# Variants of a minibinder against UPF0102 protein H0V76_00770

The target is UPF0102 protein H0V76_00770 from Acidobacteriota.

Target sequence: MLQELGISKQDSRPQRVSSSELGVKGEAMAAKRLEADGYRLVLSNFKVPIGRNTKGVQVTGEIDIVALDGETLCFVEVKTRRKRDFGGPLTAVDRRKQRQITRTARGYRQMFGVWAMPYRFDVVTVVLRKGEPAEIEIVKGFWSEQKFRKQRWSGDNAWSG

Starting binder sequence: MSARERAYRKLLRAAKRYAYIARDNGEKSVTMHIPIETPSGGWDQAQIDIDLNGDGTVTITIIIPDERGKLHREVYRVRLRPRR

Modelled complex:
């Protein structure tokens, strides 16, 4: 039963406030907001090998939320910060990260055989405020796979086609 | 075979592959709601539960709705190859 309830209720002591804890909280809020906006959740925290780096070490890609917006399969990046912690644009997702997410999404589509579905890359931004509701924004179609295809793609089959 | 039996086979293959990934990631359980195409040409969601039992086996539960929305459930117990 405890495993099915998750940790949010049993976490008696947030003694270490880390970026991973902030991210987990933001992802939970993003998921609820997506559902409120009519998305249907598919999977949280999808991880798959997407190749090896230049040192030969396996690289694991991660997608925060996979969801459906109608018939469109959405691969969602969640960006979370506290209001006082940030001075730059919250929606900035650098090109390396966009490429990594795009490759990871190909891995999902291949693994689950859904490459024929329309798909999209969305960003959800979550700004936490002390004592107030979080500010949550959904940015649909923040980037597209075409940015990373110059010609026929290489087709790395572990994670991208 | 029936469309539902083919869907179970396809989803089970994917679930087995992901069970190794979940083990390597240190996860004890994973729940997914995977889009599947219905016979009528629309889509619905299948549910896959992967529970890593801690003894080298995993329990995979796959739930697929039929055309009327009735849920059909299959449970598989699978032994994963010993660690990497």
């Amino acid at each position: 039963m405890l495993q099915e309830l998750g940790i949010s209720k049993q976490d008696s002591r947030p003694q270490r406030v880390s970026s991973s804890e902030l991210g987990v909280k933001g992802e939970a809020m993003a998921a609820k907001r997506l559902e409120a906006d009519g998305y249907r959740l598919v999977l949280s925290n999808f991880k798959v090998p997407i190749g090896r780096n230049t040192k030969g070490v396996q690289v694991t890609g991660e997608i925060d939320i996979v969801a459906l917006d109608g018939e469109t399969l959405c691969f969602v990046e969640v960006k979370t910060r506290r209001k006082r912690d940030f001075g730059g644009p919250l929606t900035a997702v650098d090109r390396r990260k966009q490429r990594q997410i795009t490759r990871t999404a190909r891995g999902y589509r291949q693994m689950f055989g859904v490459w024929a579905m329309p798909y999209r890359f969305d960003v959800v931004t979550v700004v936490l405020r002390k004592g107030e509701p979080a500010e949550i924004e959904i940015v649909k179609g923040f980037w597209s796979e075409q940015k990373f295809r110059k010609q026929r793609w290489s087709g790395d089959n572990a994670w991208s086609g | 075979m029936s469309a539902r039996e083919r869907a179970y086979r396809k989803l089970l293959r994917a679930a087995k592959r992901y069970a190794y990934i979940a083990r390597d990631n240190g996860e004890k359980s994973v729940t997914m709601h995977i889009p599947i195409e219905t016979p009528s040409g629309g889509w619905d969601q299948a549910q896959i539960d992967i529970d890593l039992n801690g003894d080298g086996t995993v329990t995979i539960t796959i739930i697929i709705p039929d055309e009327r929305g009735k849920l059909h459930r299959e449970v598989y117990r699978v032994r994963l190859r010993p660690r990497r």

All structures and binding effects described here come from computation, not from experiment.

## I34K

With the starting design as parent, the loop change I34K decreases predicted affinity. The isoleucine rests against the aromatic rings of target Y108 and F112, and the lysine variant cannot be placed on the target with confidence. A charged amine is probably a poor match for this hydrophobic patch, and the change is dropped.

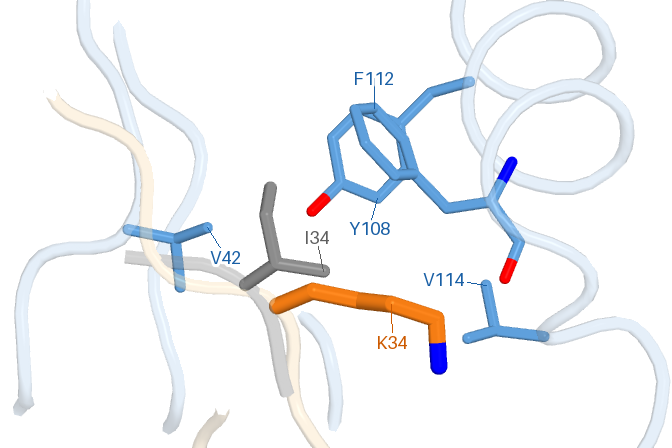
I34K, with the old side chain in gray, the new one in orange, and target V42, Y108, F112 and V114 in blue. Throughout, dashed lines are the polar contacts of just the one model drawn; the description keeps to bonds found in a majority of the models.

## H33I

H33I, in the same loop, underperforms in silico and is not kept. The parent's H33 touches target V42 and shares a backbone-to-backbone hydrogen bond with it. Isoleucine has the same backbone groups, so its branched shape may be the difficulty, but the variant's complex is too uncertain to confirm this.

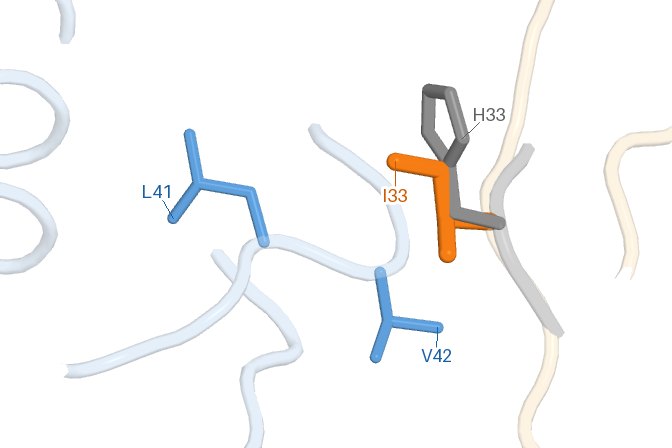
H33I overlaid on the parent's pose, with target L41 and V42.

## Y18Q/I21Q

Computed binding goes down with Y18Q/I21Q, both in helix 1. In the parent, Y18 contacts target F46 and M111 and hydrogen-bonds to the backbone of target K47, while I21 lies against target V48 and P49. The variant has no reliable bound arrangement. Polar glutamines probably cover this largely nonpolar surface less well, although their separate effects are unknown, and neither is retained.

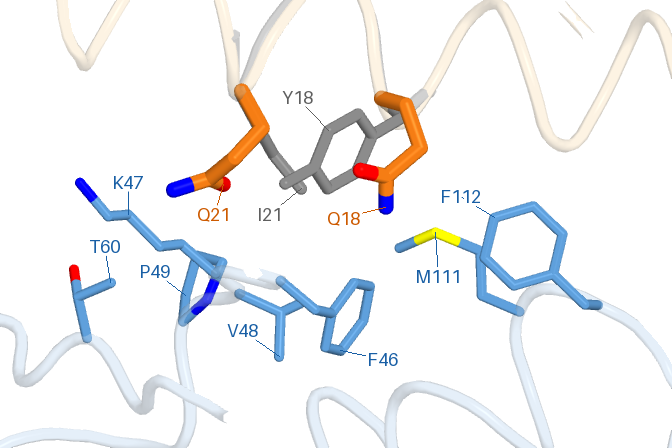
Y18Q/I21Q overlaid on the parent's pose, with target residues including F46, K47, V48, P49 and M111.

## I34R/Q45F

I34R/Q45F, which alters the loop and strand 3, is predicted to be damaging. The parent's I34 meets target Y108 and F112, and its Q45 meets target L68, but the contacts of the new residues cannot be assigned. Positive charge at position 34 is a plausible cause, given I34K, although the phenylalanine may also contribute. The parent stays the same.

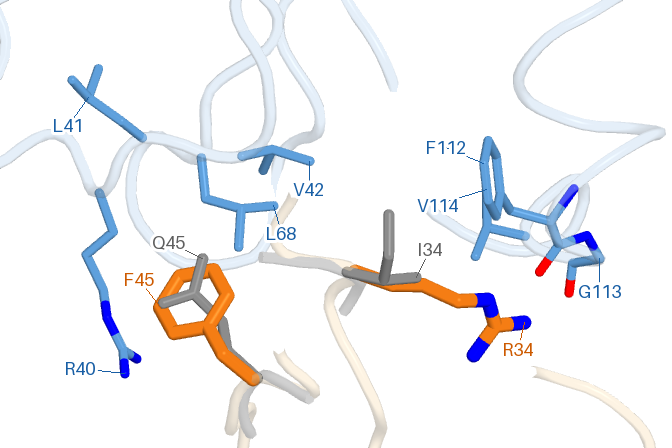
I34R/Q45F overlaid on the parent's pose, with target residues including R40, V42, L68 and F112.

## I21R

Predicted affinity decreases with I21R in helix 1, so the starting design remains the parent. The isoleucine sits against target V48 and P49, whereas the arginine variant yields no dependable model of the complex. These nonpolar side chains probably offer little compensation for partly burying a charge.

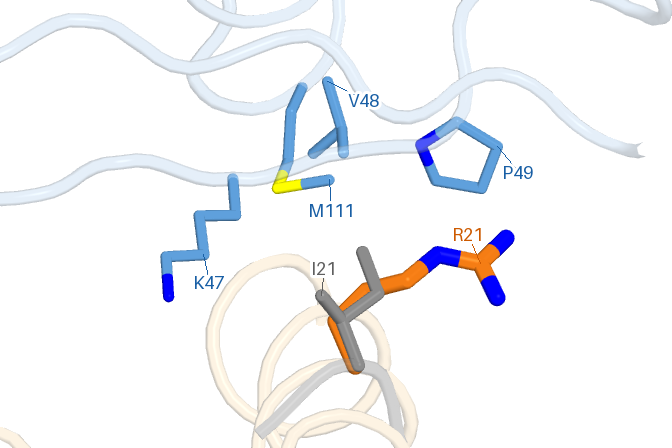
I21R beside target K47, V48, P49 and M111.

## A14T

A14T, in helix 1, increases predicted affinity by a large margin. Threonine keeps alanine's contacts with target M111 and F112 and adds a hydrogen bond to the M111 backbone. The binder also shifts, and its I21 exchanges contact with target V48 for target M111. The gain may reflect the new bond, the altered seating or both. This variant becomes the parent.

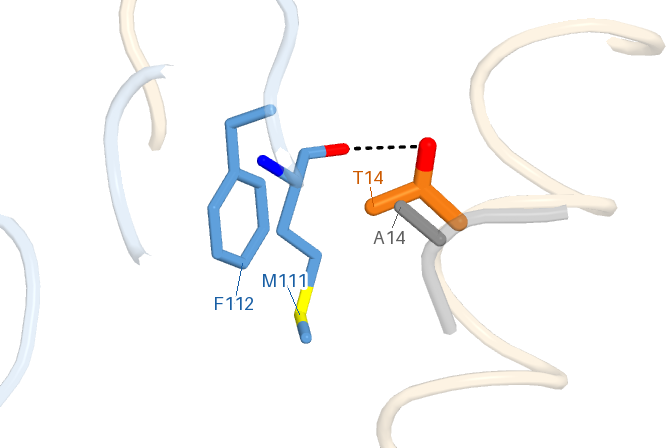
A14T beside target M111 and F112.

## P35L

Computed binding goes down sharply with P35L in strand 2, and the change is discarded. The proline nestles among target V42, L68 and M117, and with leucine the binder's position becomes uncertain. Since leucine is also hydrophobic, the site probably depends on proline's compact shape or its restraint of the backbone.

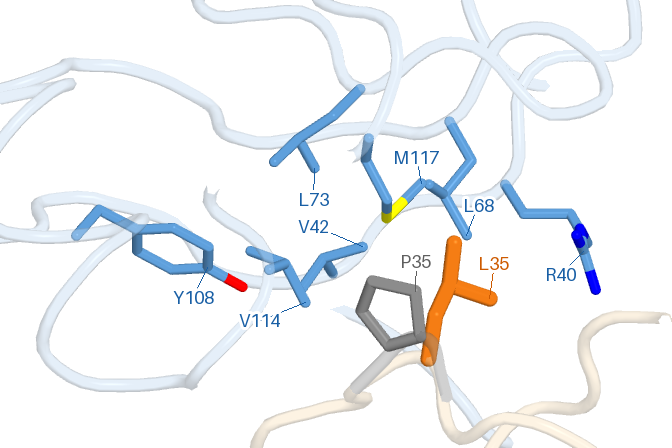
P35L with nearby target residues, including V42, L68 and M117.

## N25H

N25H, in helix 1, is predicted to be strongly advantageous. Both asparagine and histidine contact target K47, so the visible differences lie elsewhere. Binder E27 gains a salt bridge to that lysine, and binder I21 moves onto it while leaving target M111. Histidine may help organize the binder around K47, although its own contact does not explain the size of the gain. The parent now carries A14T/N25H.

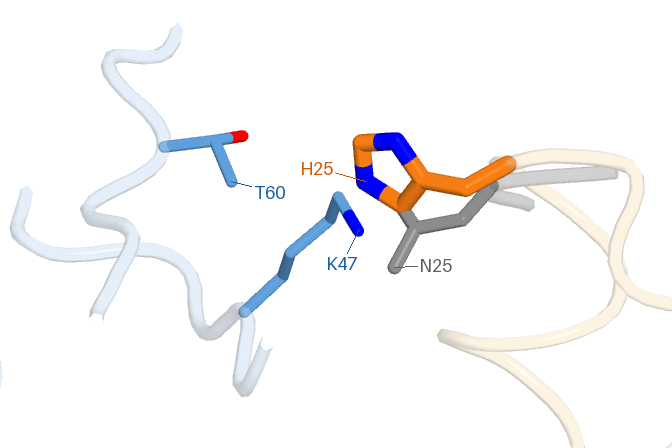
N25H beside target K47 and T60.

## W43F

W43F, in strand 3, is predicted to be tolerated, with no clear gain. Tryptophan reaches target E71 and M117, while the smaller phenylalanine reaches only E71. Elsewhere, binder I21 picks up target P49 and binder H25 picks up target T60, which may offset the loss. The parent keeps W43.

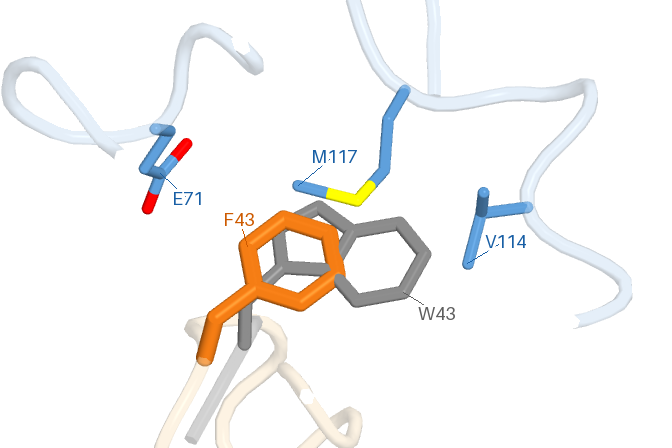
W43F beside target E71, V114 and M117.

## R17E

Predicted affinity is about the same with R17E in helix 1, which is not carried forward. Arginine only grazes target M111, and glutamate makes fuller contact with it. The indifference to charge reversal suggests that this position has no important electrostatic role in binding.

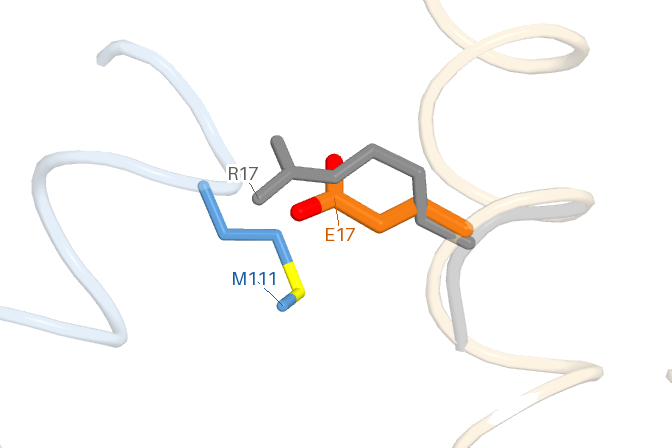
R17E beside target M111.

## Y18E

Y18E, also in helix 1, underperforms severely in silico and is rejected. In the parent, the tyrosine lies against target F46 and hydrogen-bonds to the backbone of target K47. No trustworthy binding mode emerges with glutamate, which is shorter, charged and lacks a ring. Together with Y18Q/I21Q, this suggests that the site depends on tyrosine's aromatic surface and reach.

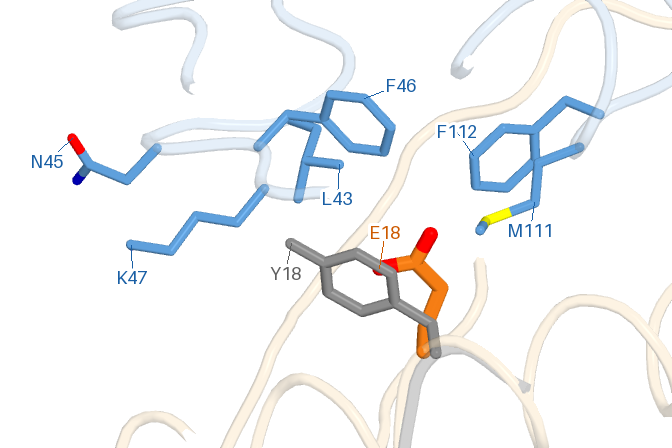
Y18E overlaid on the parent's pose, with target residues including F46, K47 and M111.

## T31I

T31I, in strand 1, leaves computed binding essentially unchanged. The binder shifts, but isoleucine, like threonine, only brushes target V42 and L43. The position appears too peripheral for extra hydrophobicity to help, and the parent retains T31.

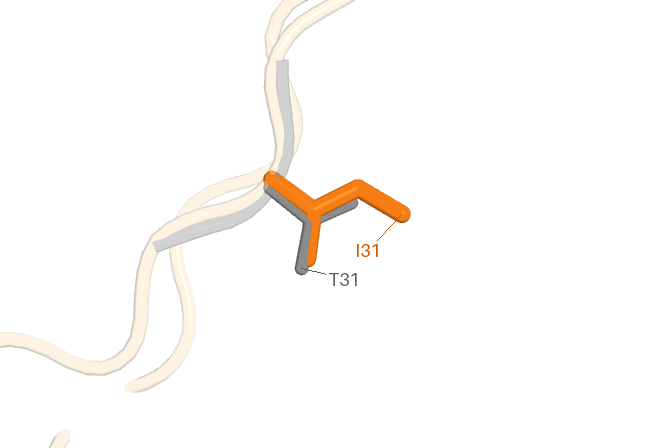
T31I, with no target residue near enough to be drawn.

## I34P/W43V

I34P/W43V, in the loop and strand 3, outperforms the parent in silico. Proline preserves isoleucine's contact with target F112. Valine keeps tryptophan's contacts with target E71 and M117, adds target L68 and gains a backbone hydrogen bond to target R40. Binder I21 also gains target P49, and binder H25 gains target T60.

The smaller valine may let strand 3 approach more closely, and proline may stiffen the loop, but neither change is tested alone. Both pass into the new parent, A14T/N25H/I34P/W43V.

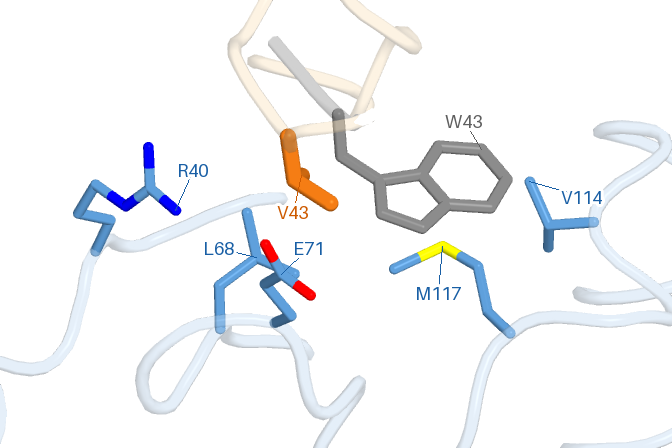
W43V beside target R40, L68, E71, V114 and M117.

## D44A

D44A, in strand 3, is predicted to be neutral and is not adopted. The aspartate forms a salt bridge with target R40 in the starting design but hardly reaches it in this parent, which may explain why it is dispensable. Alanine makes no consistent target contact. Binder H25 loses target T60, and binder V43 loses target L68 and its hydrogen bond to R40, so these contacts also appear nonessential.

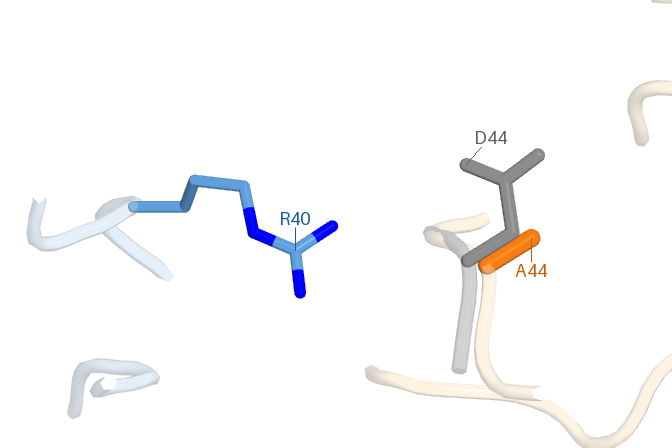
D44A beside target R40.

## H25E

Computed binding holds steady with H25E in helix 1. Histidine touches target K47 and T60, whereas glutamate gives up T60 and adds a salt bridge to its contact with K47. The ion pair may balance the lost contact, or it may be worth little because water competes for the charges. The parent keeps H25.

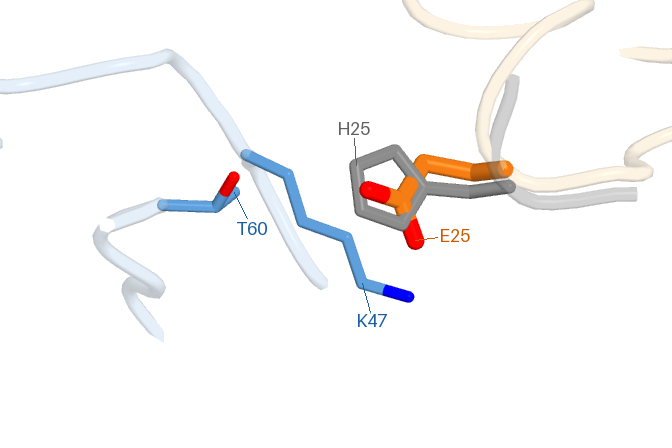
H25E beside target K47 and T60.

## T14A

T14A, which restores the starting residue in helix 1, performs on a par with the parent in silico. Alanine still contacts target M111 and F112 but loses the hydrogen bond to the M111 backbone. Binder K10 gains packing against target G113, and binder H25 loses target T60.

The contacts do not explain why this reversal costs so little after the large gain from A14T. The changes adopted since then may hold the binder in place without that bond. T14 stays in the parent.

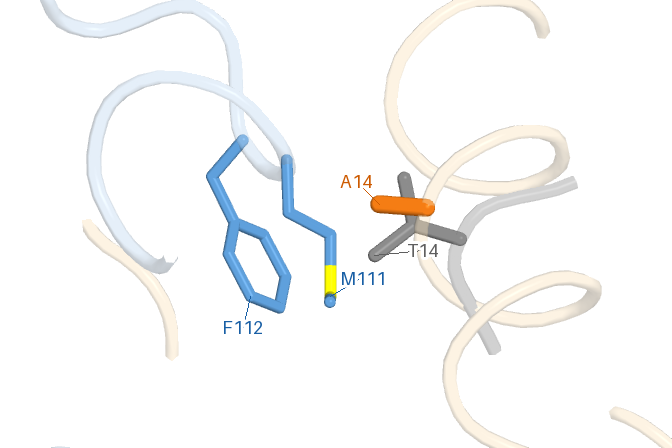
T14A beside target M111 and F112.

## K10N

K10N, in helix 1, has no appreciable effect on predicted affinity. Lysine hydrogen-bonds to the backbone of target G113, while asparagine has no lasting contact with the target. A bond made by such a flexible side chain probably contributes little, and the parent is left as it is.

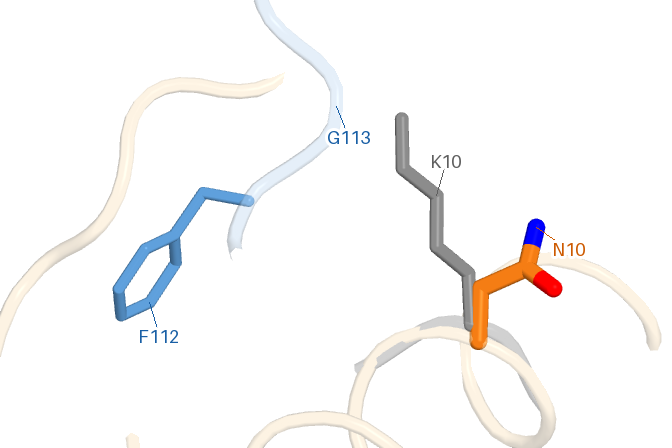
K10N beside target F112 and G113.

## A14T/N25H/I34P/W43V

The best design overall is A14T/N25H/I34P/W43V. It far outperforms the starting design in silico, and its interface is modelled with confidence.

Final binder sequence: MSARERAYRKLLRTAKRYAYIARDHGEKSVTMHPPIETPSGGVDQAQIDIDLNGDGTVTITIIIPDERGKLHREVYRVRLRPRR

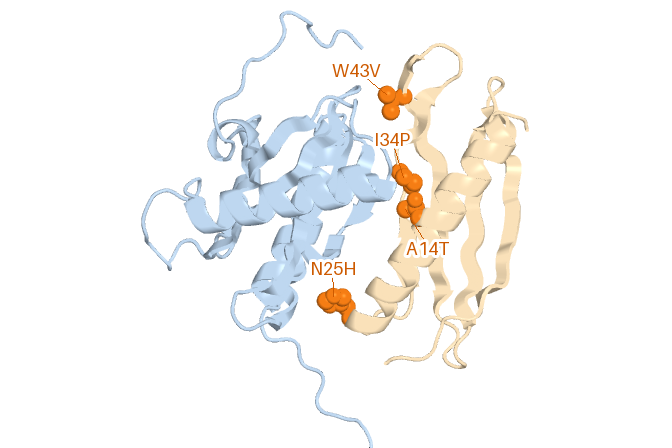
The final complex, with the target in pale blue, the binder in pale orange and the side chains that differ from the start as orange spheres.

## What the predictions favor

The predictions favor a binder that covers the target's nonpolar surface with closely fitting side chains and hydrogen-bonds to its backbone. On binder helix 1, this means tyrosine at position 18, against target F46, M111 and the K47 backbone, and an aliphatic residue such as isoleucine at 21, by target V48 and P49. Position 14 suits a small residue facing target M111 and F112, with threonine strongly preferred in the starting design and alanine comparable in the final one. At 25, beside target K47, histidine is favored over asparagine, and glutamate does about as well as histidine.

In the binder's loop and strands, the models favor keeping H33, whose backbone pairs with target V42, and P35, which fits among target V42, L68 and M117. Position 34 suits a nonpolar residue against target F112. Proline there, combined with a compact valine at 43, is the best pairing tested. Binder positions 10, 17, 31 and 44 accept the changes tried with little effect.

The predictions argue against positive charge at binder positions 21 and 34, against trading Y18 for a shorter polar or acidic residue, and against assuming that a more hydrophobic side chain will help, since both H33I and P35L lower computed binding.